A helical surface that mixes aromatic and aliphatic side chains with charges of both signs poses a double problem: a binder must cover the oily groups without stripping water from polar groups it cannot pair. Here that surface belonged to a SigE family RNA polymerase sigma factor from Ilumatobacter sp.

Target: MIVHAAELPQGDPVRSLRLVADNTRAGSARSGIVALYEAEFRGVARLAYLLCGDTQQADDLAHDAFVRLYEHWDRVQEPERRLAYLRSIVVNLAHSAHRRKATARRHSHAPMLAVGGAAASAEDEALQRTSRPDVMAALATLPDRQRTAVVLRHWLRMTEGEIAEAMGCSVGSVRTHVARGHQTLAQRLGGIR

Starting 63-residue minibinder: MDREGRRLLRELRRAFRRGDYPRARRFYFEILVELPPDSPYVREAKEVLAALNYREYRRRFAA

Computed backbone of the complex, before any changes:
């Protein structure tokens, strides 16, 4: 359905209102992205970590994803669509970063330790409890699309349709990637007891 | 722009020195949103965040 913009009134007051709305929207976009960052950063960083296996790189990817969302803030108005778009950005960035992968492999073998003493923040604890080192090592052996599909399915509990949107592929491809990734993980983890 | 960038960087460094890493990350993100990518303040903020991440990784993984 195409809206016929040529039939809209076009006068100086309309142009002035759009310029004011653009400035107001820019201010609202700034406060909106900052609020979303505060609410979602750790979850997005967790996703990035599961995909790339490197906590420092995951932090960088998550920040880049929020900046890219901000650049497109006005094109994606619905909150649910913003989160979906953010996830697709993280997936794409993680795939690019994994192709440059020397640092990620080193960190994927590091244990996720609960450090004694003062309790970590809830966000830090969630990141530390997300995956054991043996699970992270197994995830690192999967091809990018299989790793992504398994992570989105089992850790983020996304539907196949949501995964397909985030990965830019068909639901049938998602099913195949999940099935193959899951089979490899089961083999590598020695039939979890 | 320069004045806001300098203020945000100062606040980022202050939060980092105090070990308030959530607050430091917020100032870092505000720098990324407010300033052009080629700004020297963005470059300096990335150096601070790299140091922050190194300390957090050591804290989490040190036995």
């Amino acid at each position: 359905m195409i809206v016929h913009a040529a039939e809209l009134p076009q006068g100086d007051p309309v142009r002035s209102l759009r310029l004011v709305a653009d400035n107001t929207r820019a201010g609202s976009a700034r406060s909106g992205i900052v609020a979303l960052y505060e609410a979602e950063f750790r979850g997005v960083a967790r996703l990035a970590y599961l995909l790339c296996g490197d906590t420092q790189q995951a932090d960088d990817l998550a920040h880049d994803a929020f900046v890219r969302l901000y650049e497109h803030w006005d094109r994606v108005q619905e909150p649910e669509r913003r989160l979906a778009y953010l996830r697709s950005i993280v997936v794409n960035l993680a795939h690019s970063a994994h192709r440059r992968k020397a640092t990620a492999r080193r960190h994927s073998h590091a244990p996720m330790l609960a450090v004694g003493g003062a309790a970590a923040s809830a966000e830090d604890e969630a990141l530390q409890r997300t995956s054991r080192p043996d699970v992270m090592a197994a995830l690192a052996t999967l091809p990018d699309r299989q790793r992504t599909a398994v992570v989105l399915r089992h850790w983020l509990r996304m539907t196949e349709g949501e995964i397909a949107e985030a990965m830019g592929c068909s639901v049938g491809s998602v099913r195949t990637h999940v099935a193959r990734g899951h089979q490899t993980l089961a083999q590598r983890l020695g039939g979890i007891r | 722009m320069d004045r806001e960038g300098r203020r945000l960087l100062r606040e980022l460094r202050r939060a980092f020195r105090r070990g308030d890493y959530p607050r430091a990350r917020r100032f870092y993100f505000e720098i990324l949103v407010e300033l052009p990518p080629d700004s020297p303040y963005v470059r300096e903020a990335k150096e601070v965040l790299a140091a922050l991440n190194y300390r957090e990784y050591r804290r989490r993984f040190a036995a």

All structures and outcomes were computed rather than measured, so real binding may differ. Replacements were always made in the binder, using the best design so far, called the template.

## Design 1: positions 30, 32, 49

Aspartate in place of Glu30, phenylalanine in place of Leu32 and histidine in place of Leu49 seemed unfavorable to predicted binding. Neither this design nor the starting binder docked reliably, so contacts offered no explanation. The template stayed.

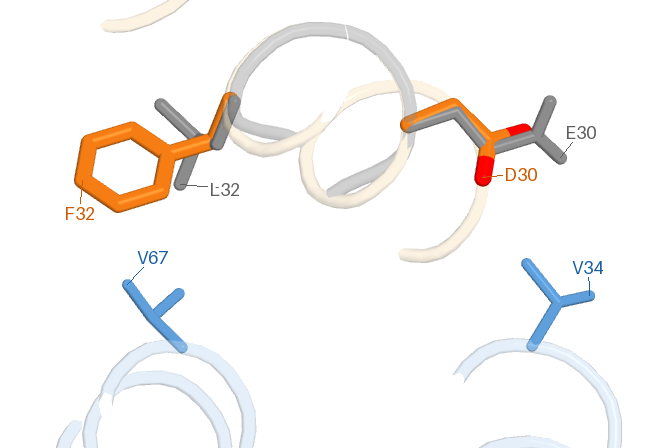
Phenylalanine in place of Leu32 and aspartate in place of Glu30, overlaid near target Val34 and Val67, with old side chains gray, new ones orange and target residues blue. In every panel, a dashed line is a polar contact in that particular model; the text follows the consensus of the predictions, so the two can differ.

## Design 2: positions 22, 33, 50, 62

Phenylalanine in place of both Pro22 and Ala62, isoleucine in place of Val33 and arginine in place of Ala50 greatly helped predicted binding. A credible complex emerged: Ile33 met target Tyr70, Phe62 lay against target Tyr49 and Thr55, and Arg50 made a backbone hydrogen bond to target Gln56. Phe22 had no consistent partner. Larger hydrophobic groups plausibly buried more surface, though no single replacement could be credited. This became the template.

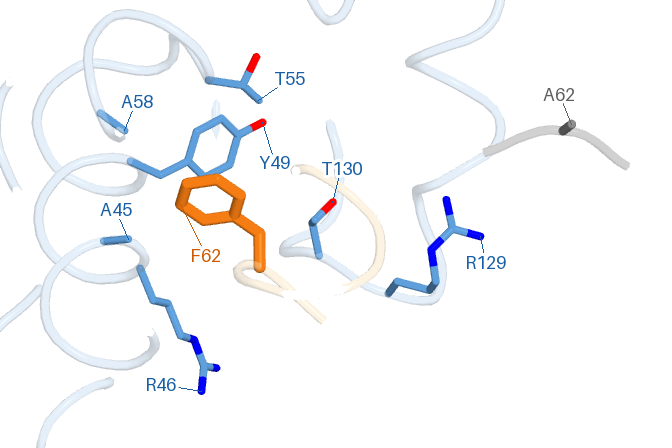
Phenylalanine in place of Ala62, near target Tyr49 and Thr55.

## Design 3: positions 25, 49

Serine in place of Arg25 and glutamine in place of Leu49 were evaluated together, and the prediction was favorable. Position 25 gave up target Phe41 and a salt bridge to target Asp59, but added hydrogen bonds to target Tyr37 and His63. Gln49 hydrogen-bonded to that aspartate, which leucine had only grazed, suggesting a better polar match. The binder shifted, losing hydrogen bonds to target Gln56. Both replacements were kept.

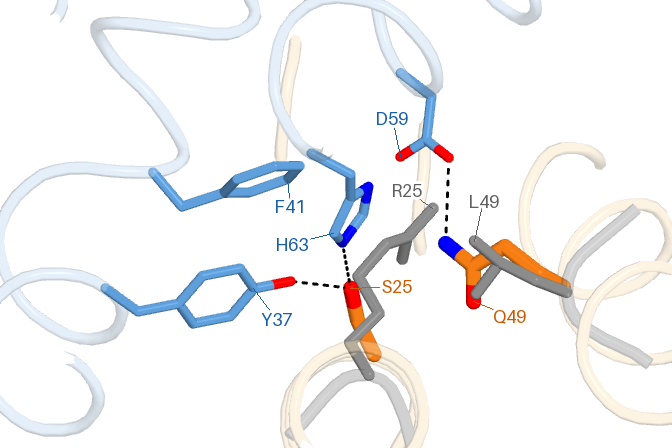
Serine in place of Arg25 and glutamine in place of Leu49, near target Tyr37, Asp59 and His63.

## Design 4: positions 29, 33, 58

Leucine in place of Phe29, valine in place of Ile33 and methionine in place of Arg58 appeared unfavorable to modelled binding. Phe29 had touched target Ile33, Tyr37, His63, Phe66 and Val67; leucine reached only the tyrosine. Met58 lost salt bridges to target Glu123 and Asp124. New contacts in the shifted complex apparently did not compensate, and the template stood.

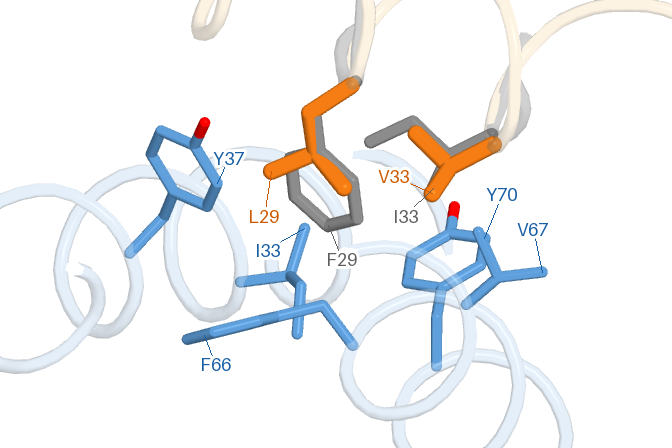
Leucine in place of Phe29 and valine in place of Ile33, near target Tyr37, Val67 and Tyr70.

## Design 5: positions 29, 50

Leucine in place of Phe29 with lysine in place of Arg50 badly hurt predicted binding. Leu29 again retained only target Tyr37, while Lys50 scarcely reached target Gln56, where arginine had rested. Either loss of packing could have mattered, and neither replacement was kept.

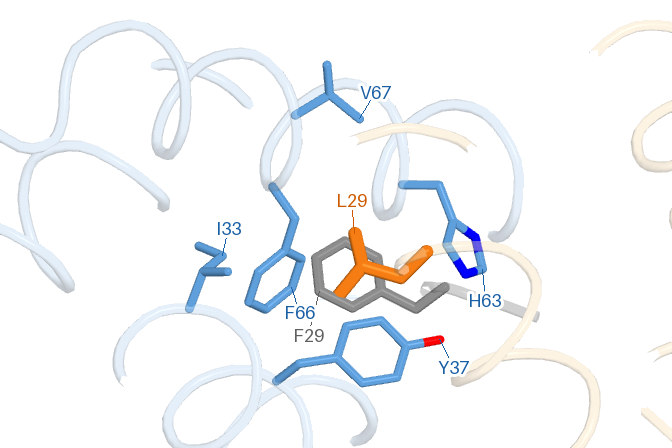
Leucine in place of Phe29, near target Tyr37, His63 and Phe66.

## Design 6: positions 11, 29, 58

For leucine in place of Glu11, methionine in place of Phe29 and proline in place of Arg58, the computed verdict was favorable. Met29 settled against target Ile33, Val34 and Tyr37; perhaps its flexible, unbranched chain fitted where leucine's could not. Pro58 traded arginine's polar contacts for target Leu127, and Leu11 had no lasting contact. As the binder shifted, Phe22 gained target Phe41. All three were carried forward.

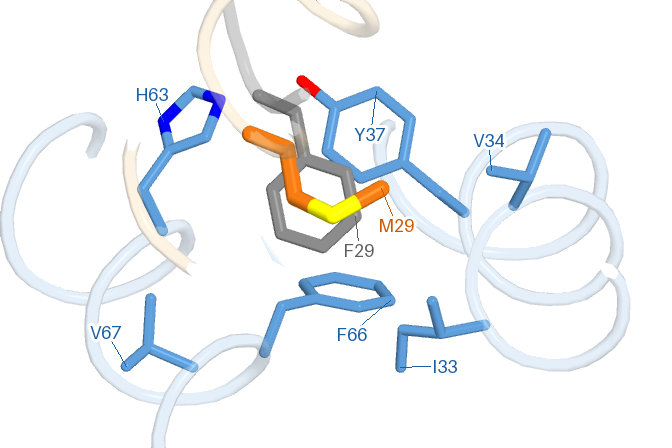
Methionine in place of Phe29, near target Ile33, Val34 and Tyr37.

## Design 7: positions 49, 50, 61, 63

Serine in place of Gln49, glutamate in place of Arg50, tyrosine in place of Phe61 and isoleucine in place of Ala63 seemed strongly unfavorable to predicted binding. No reliable complex formed, and the design was dropped. Serine may have been too short to reach target Asp59, and a hydroxyl may have disturbed Phe61's seat on target Ala45, Tyr49, Thr55 and Ala58.

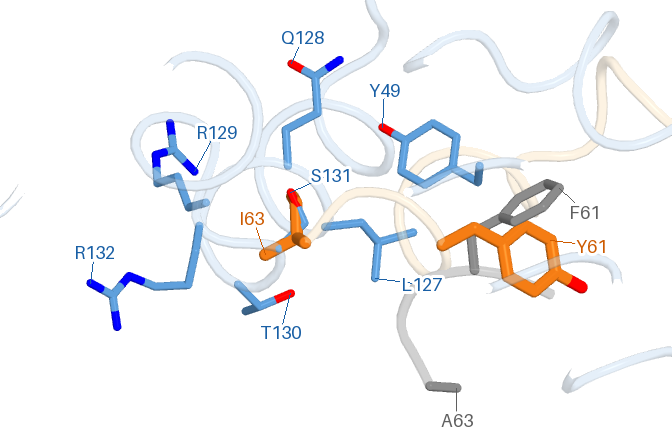
Tyrosine in place of Phe61 and isoleucine in place of Ala63, overlaid near target Tyr49 and Ser131.

## Design 8: positions 25, 28, 29, 30

Valine in place of Ser25, tryptophan in place of Tyr28, arginine in place of Met29 and aspartate in place of Glu30 severely hurt modelled binding. Docking became uncertain. Possible causes included losing serine's hydrogen-bonding hydroxyl and bringing charge to methionine's hydrophobic patch. The template was unchanged.

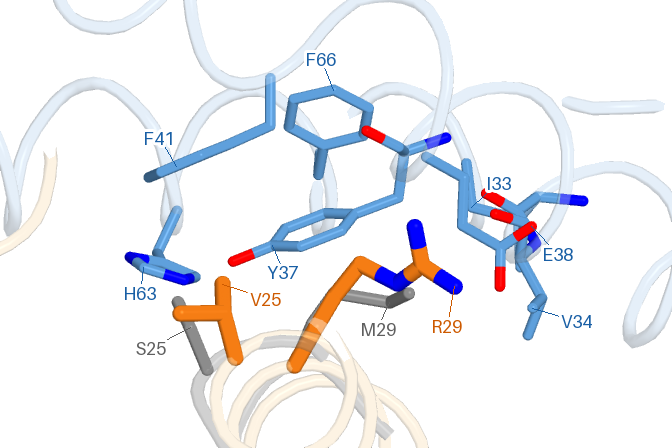
Arginine in place of Met29 and valine in place of Ser25, overlaid near target Val34, Tyr37 and His63.

## Design 9: positions 25, 33, 50

Arginine in place of Ser25, valine in place of Ile33 and alanine in place of Arg50 drew a strongly unfavorable prediction. These reversions left no dependable complex and were discarded. Arg25 had been tolerated in design 2, so reduced packing against target Val67, Tyr70 and Gln56 by the smaller residues may have contributed.

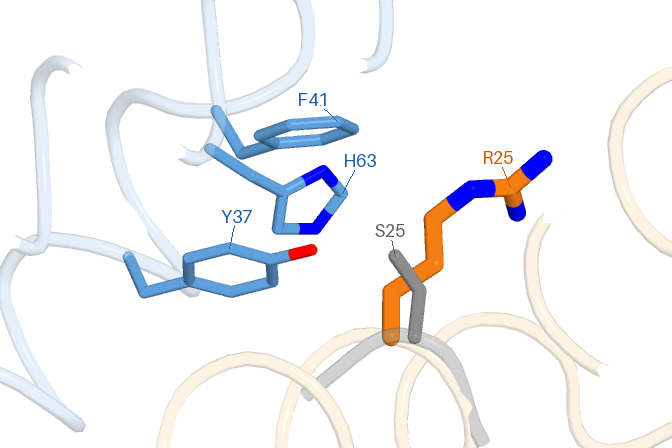
Arginine in place of Ser25, overlaid near target Tyr37, Phe41 and His63.

## Design 10: positions 22, 30, 34

Arginine in place of Phe22, aspartate in place of Glu30 and methionine in place of Glu34 appeared highly unfavorable to computed binding. Phe22 had covered target Tyr37, Glu38, Phe41 and Arg42, and both glutamates had paired with target Arg30. Disturbing aromatic packing and charge pairing together could explain why this design found no clear placement. It was set aside.

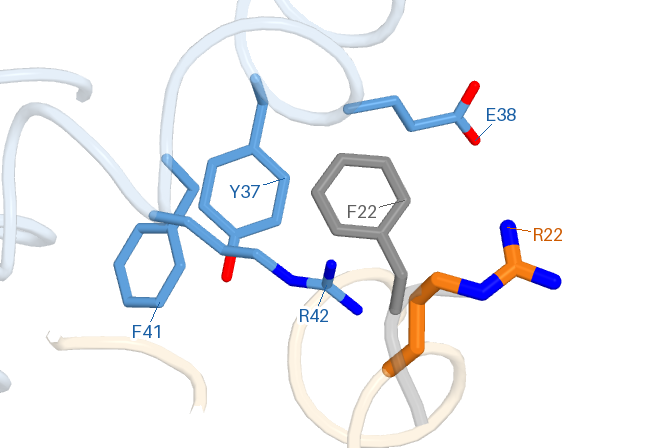
Arginine in place of Phe22, near target Tyr37, Glu38, Phe41 and Arg42.

## Design 11: positions 34, 57

Arginine in place of Glu34 with alanine in place of Tyr57 sharply hurt predicted binding. The binder sat differently, with position 57 leaving target Thr55 to graze target His72 and Tyr85. Position 34 lost its salt bridge to target Arg30, plausibly through repulsion between like charges. The template remained.

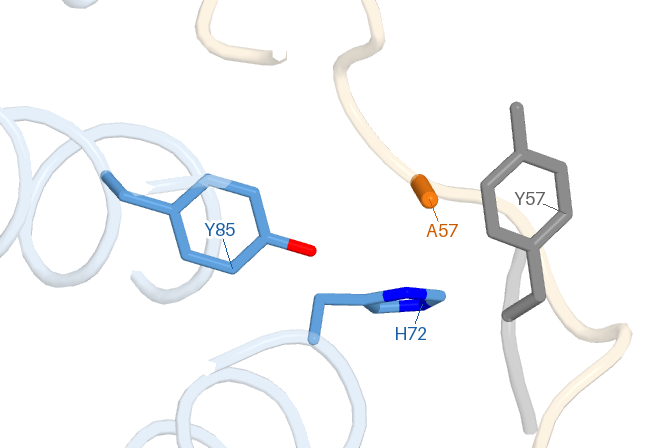
Alanine in place of Tyr57, near target His72 and Tyr85.

## Design 12: positions 50, 57

Lysine in place of Arg50 and arginine in place of Tyr57 were evaluated, and the prediction was much worse. The old residues had rested on target Gln56 and Thr55, respectively; the new design docked unreliably and was dropped. Lysine's second poor showing hinted, without proof, that positive charge alone was insufficient at position 50.

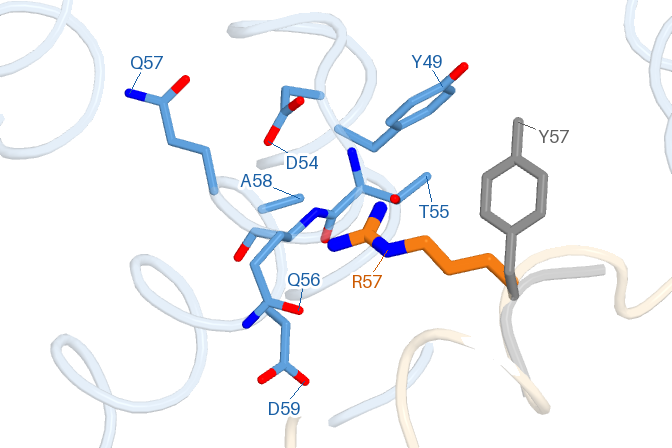
Arginine in place of Tyr57, overlaid near target Thr55 and Gln56.

## Design 13: positions 29, 57

Valine in place of Met29 and asparagine in place of Tyr57 seemed very unfavorable to modelled binding. Short, branched valine perhaps could not span target Ile33, Val34 and Tyr37, although no trustworthy complex was available to show this. Neither replacement was retained.

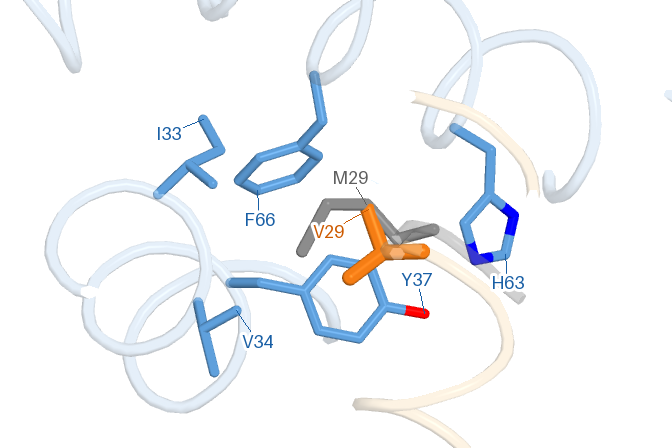
Valine in place of Met29, near target Ile33, Val34 and Tyr37.

## Design 14: positions 8, 33, 60, 61

Isoleucine in place of Leu8, arginine in place of Ile33, tyrosine in place of Arg60 and leucine in place of Phe61 greatly hurt predicted binding. The design lacked a convincing placement and was discarded. Tyrosine could not reproduce Arg60's salt bridge to target Asp59, and charged Arg33 probably suited target Val67 and Tyr70 poorly.

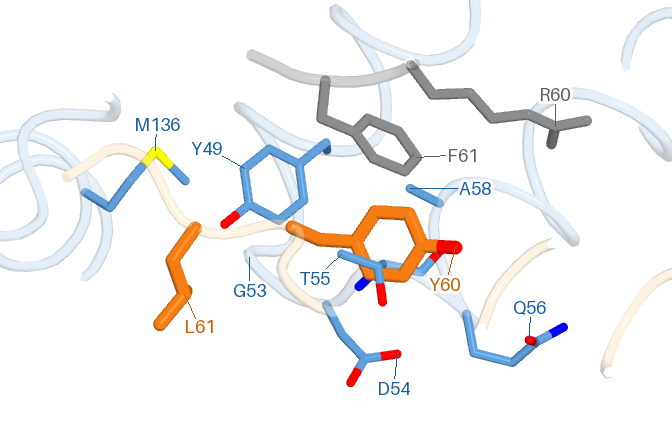
Leucine in place of Phe61 and tyrosine in place of Arg60, overlaid near target Tyr49, Thr55 and Ala58.

## Design 15: positions 26, 34

For phenylalanine in place of Arg26 and valine in place of Glu34, the computed verdict was strongly unfavorable. The old residues had formed salt bridges with target Glu38 and Arg30, respectively. Nonpolar side chains could make neither, which may explain the uncertain docking. The template stood.

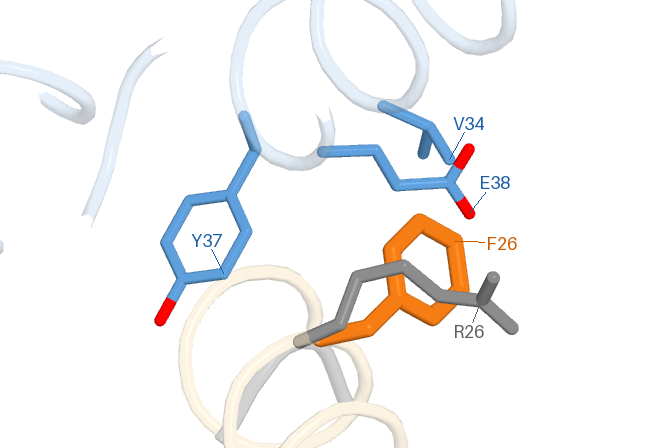
Phenylalanine in place of Arg26, overlaid near target Val34, Tyr37 and Glu38.

## Design 16: positions 27, 57

Tyrosine in place of Phe27 with glycine in place of Tyr57 helped predicted binding. Their own contacts did not explain this: Tyr27 had no stable partner, and Gly57 only brushed target Thr55. However, the binder shifted, Asn53 moved a hydrogen bond from target Thr55 to target Asp59, Pro58 gained target Tyr49, and Phe62 gained target Arg46. Glycine's backbone freedom in the loop may have let the fourth helix resettle. Both replacements were kept.

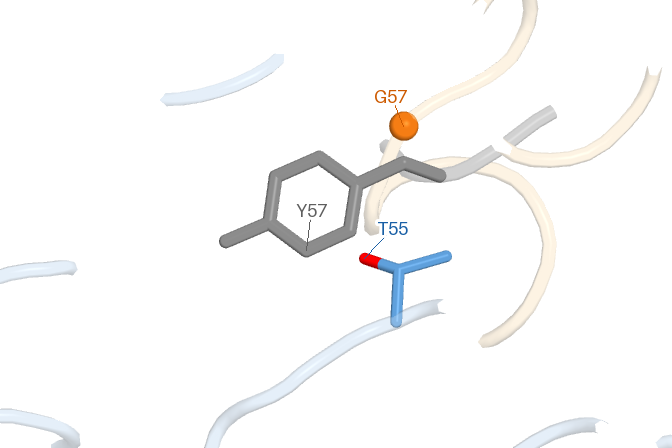
Glycine in place of Tyr57, near target Thr55.

## What the target wants

Design 16 was the best overall, with a confidently modelled interface and far better predicted binding than the start.

Final sequence: MDREGRRLLRLLRRAFRRGDYFRASRYYMEILIELPPDSPYVREAKEVQRALNYREGPRRFFA

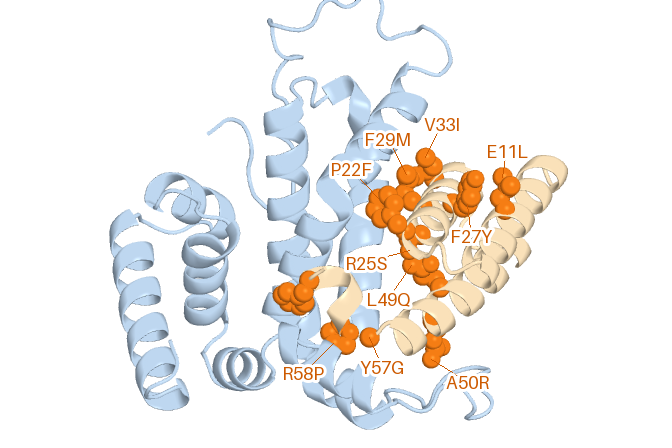
The whole final complex, with the target pale blue, the binder pale orange and side chains that differ from the start as orange spheres.

The predictions favored hydrophobic packing bordered by complementary charges. On the binder's second helix, this meant aromatic Phe22 against target Tyr37 and Phe41, flexible Met29 against target Ile33 and Val34, and Tyr28, Leu32 and Ile33 across target His63, Val67 and Tyr70. Position 25 suited a small polar residue. Positive Arg26 paired with target Glu38, and negative Glu30 and Glu34 with target Arg30.

Further along, they favored polar Gln49, Arg50, Asn53 and Arg60 around target Gln56 and Asp59, glycine at loop position 57, and Pro58 with aromatic Phe61 and Phe62 around target Tyr49.

Because replacements always came in groups, individual preferences remained inferences. Within that limit, the predictions argued against leucine or valine at binder position 29, arginine at 22, 29 or 33, substitutes for Arg50, and removing the charges at 26, 34 or 60.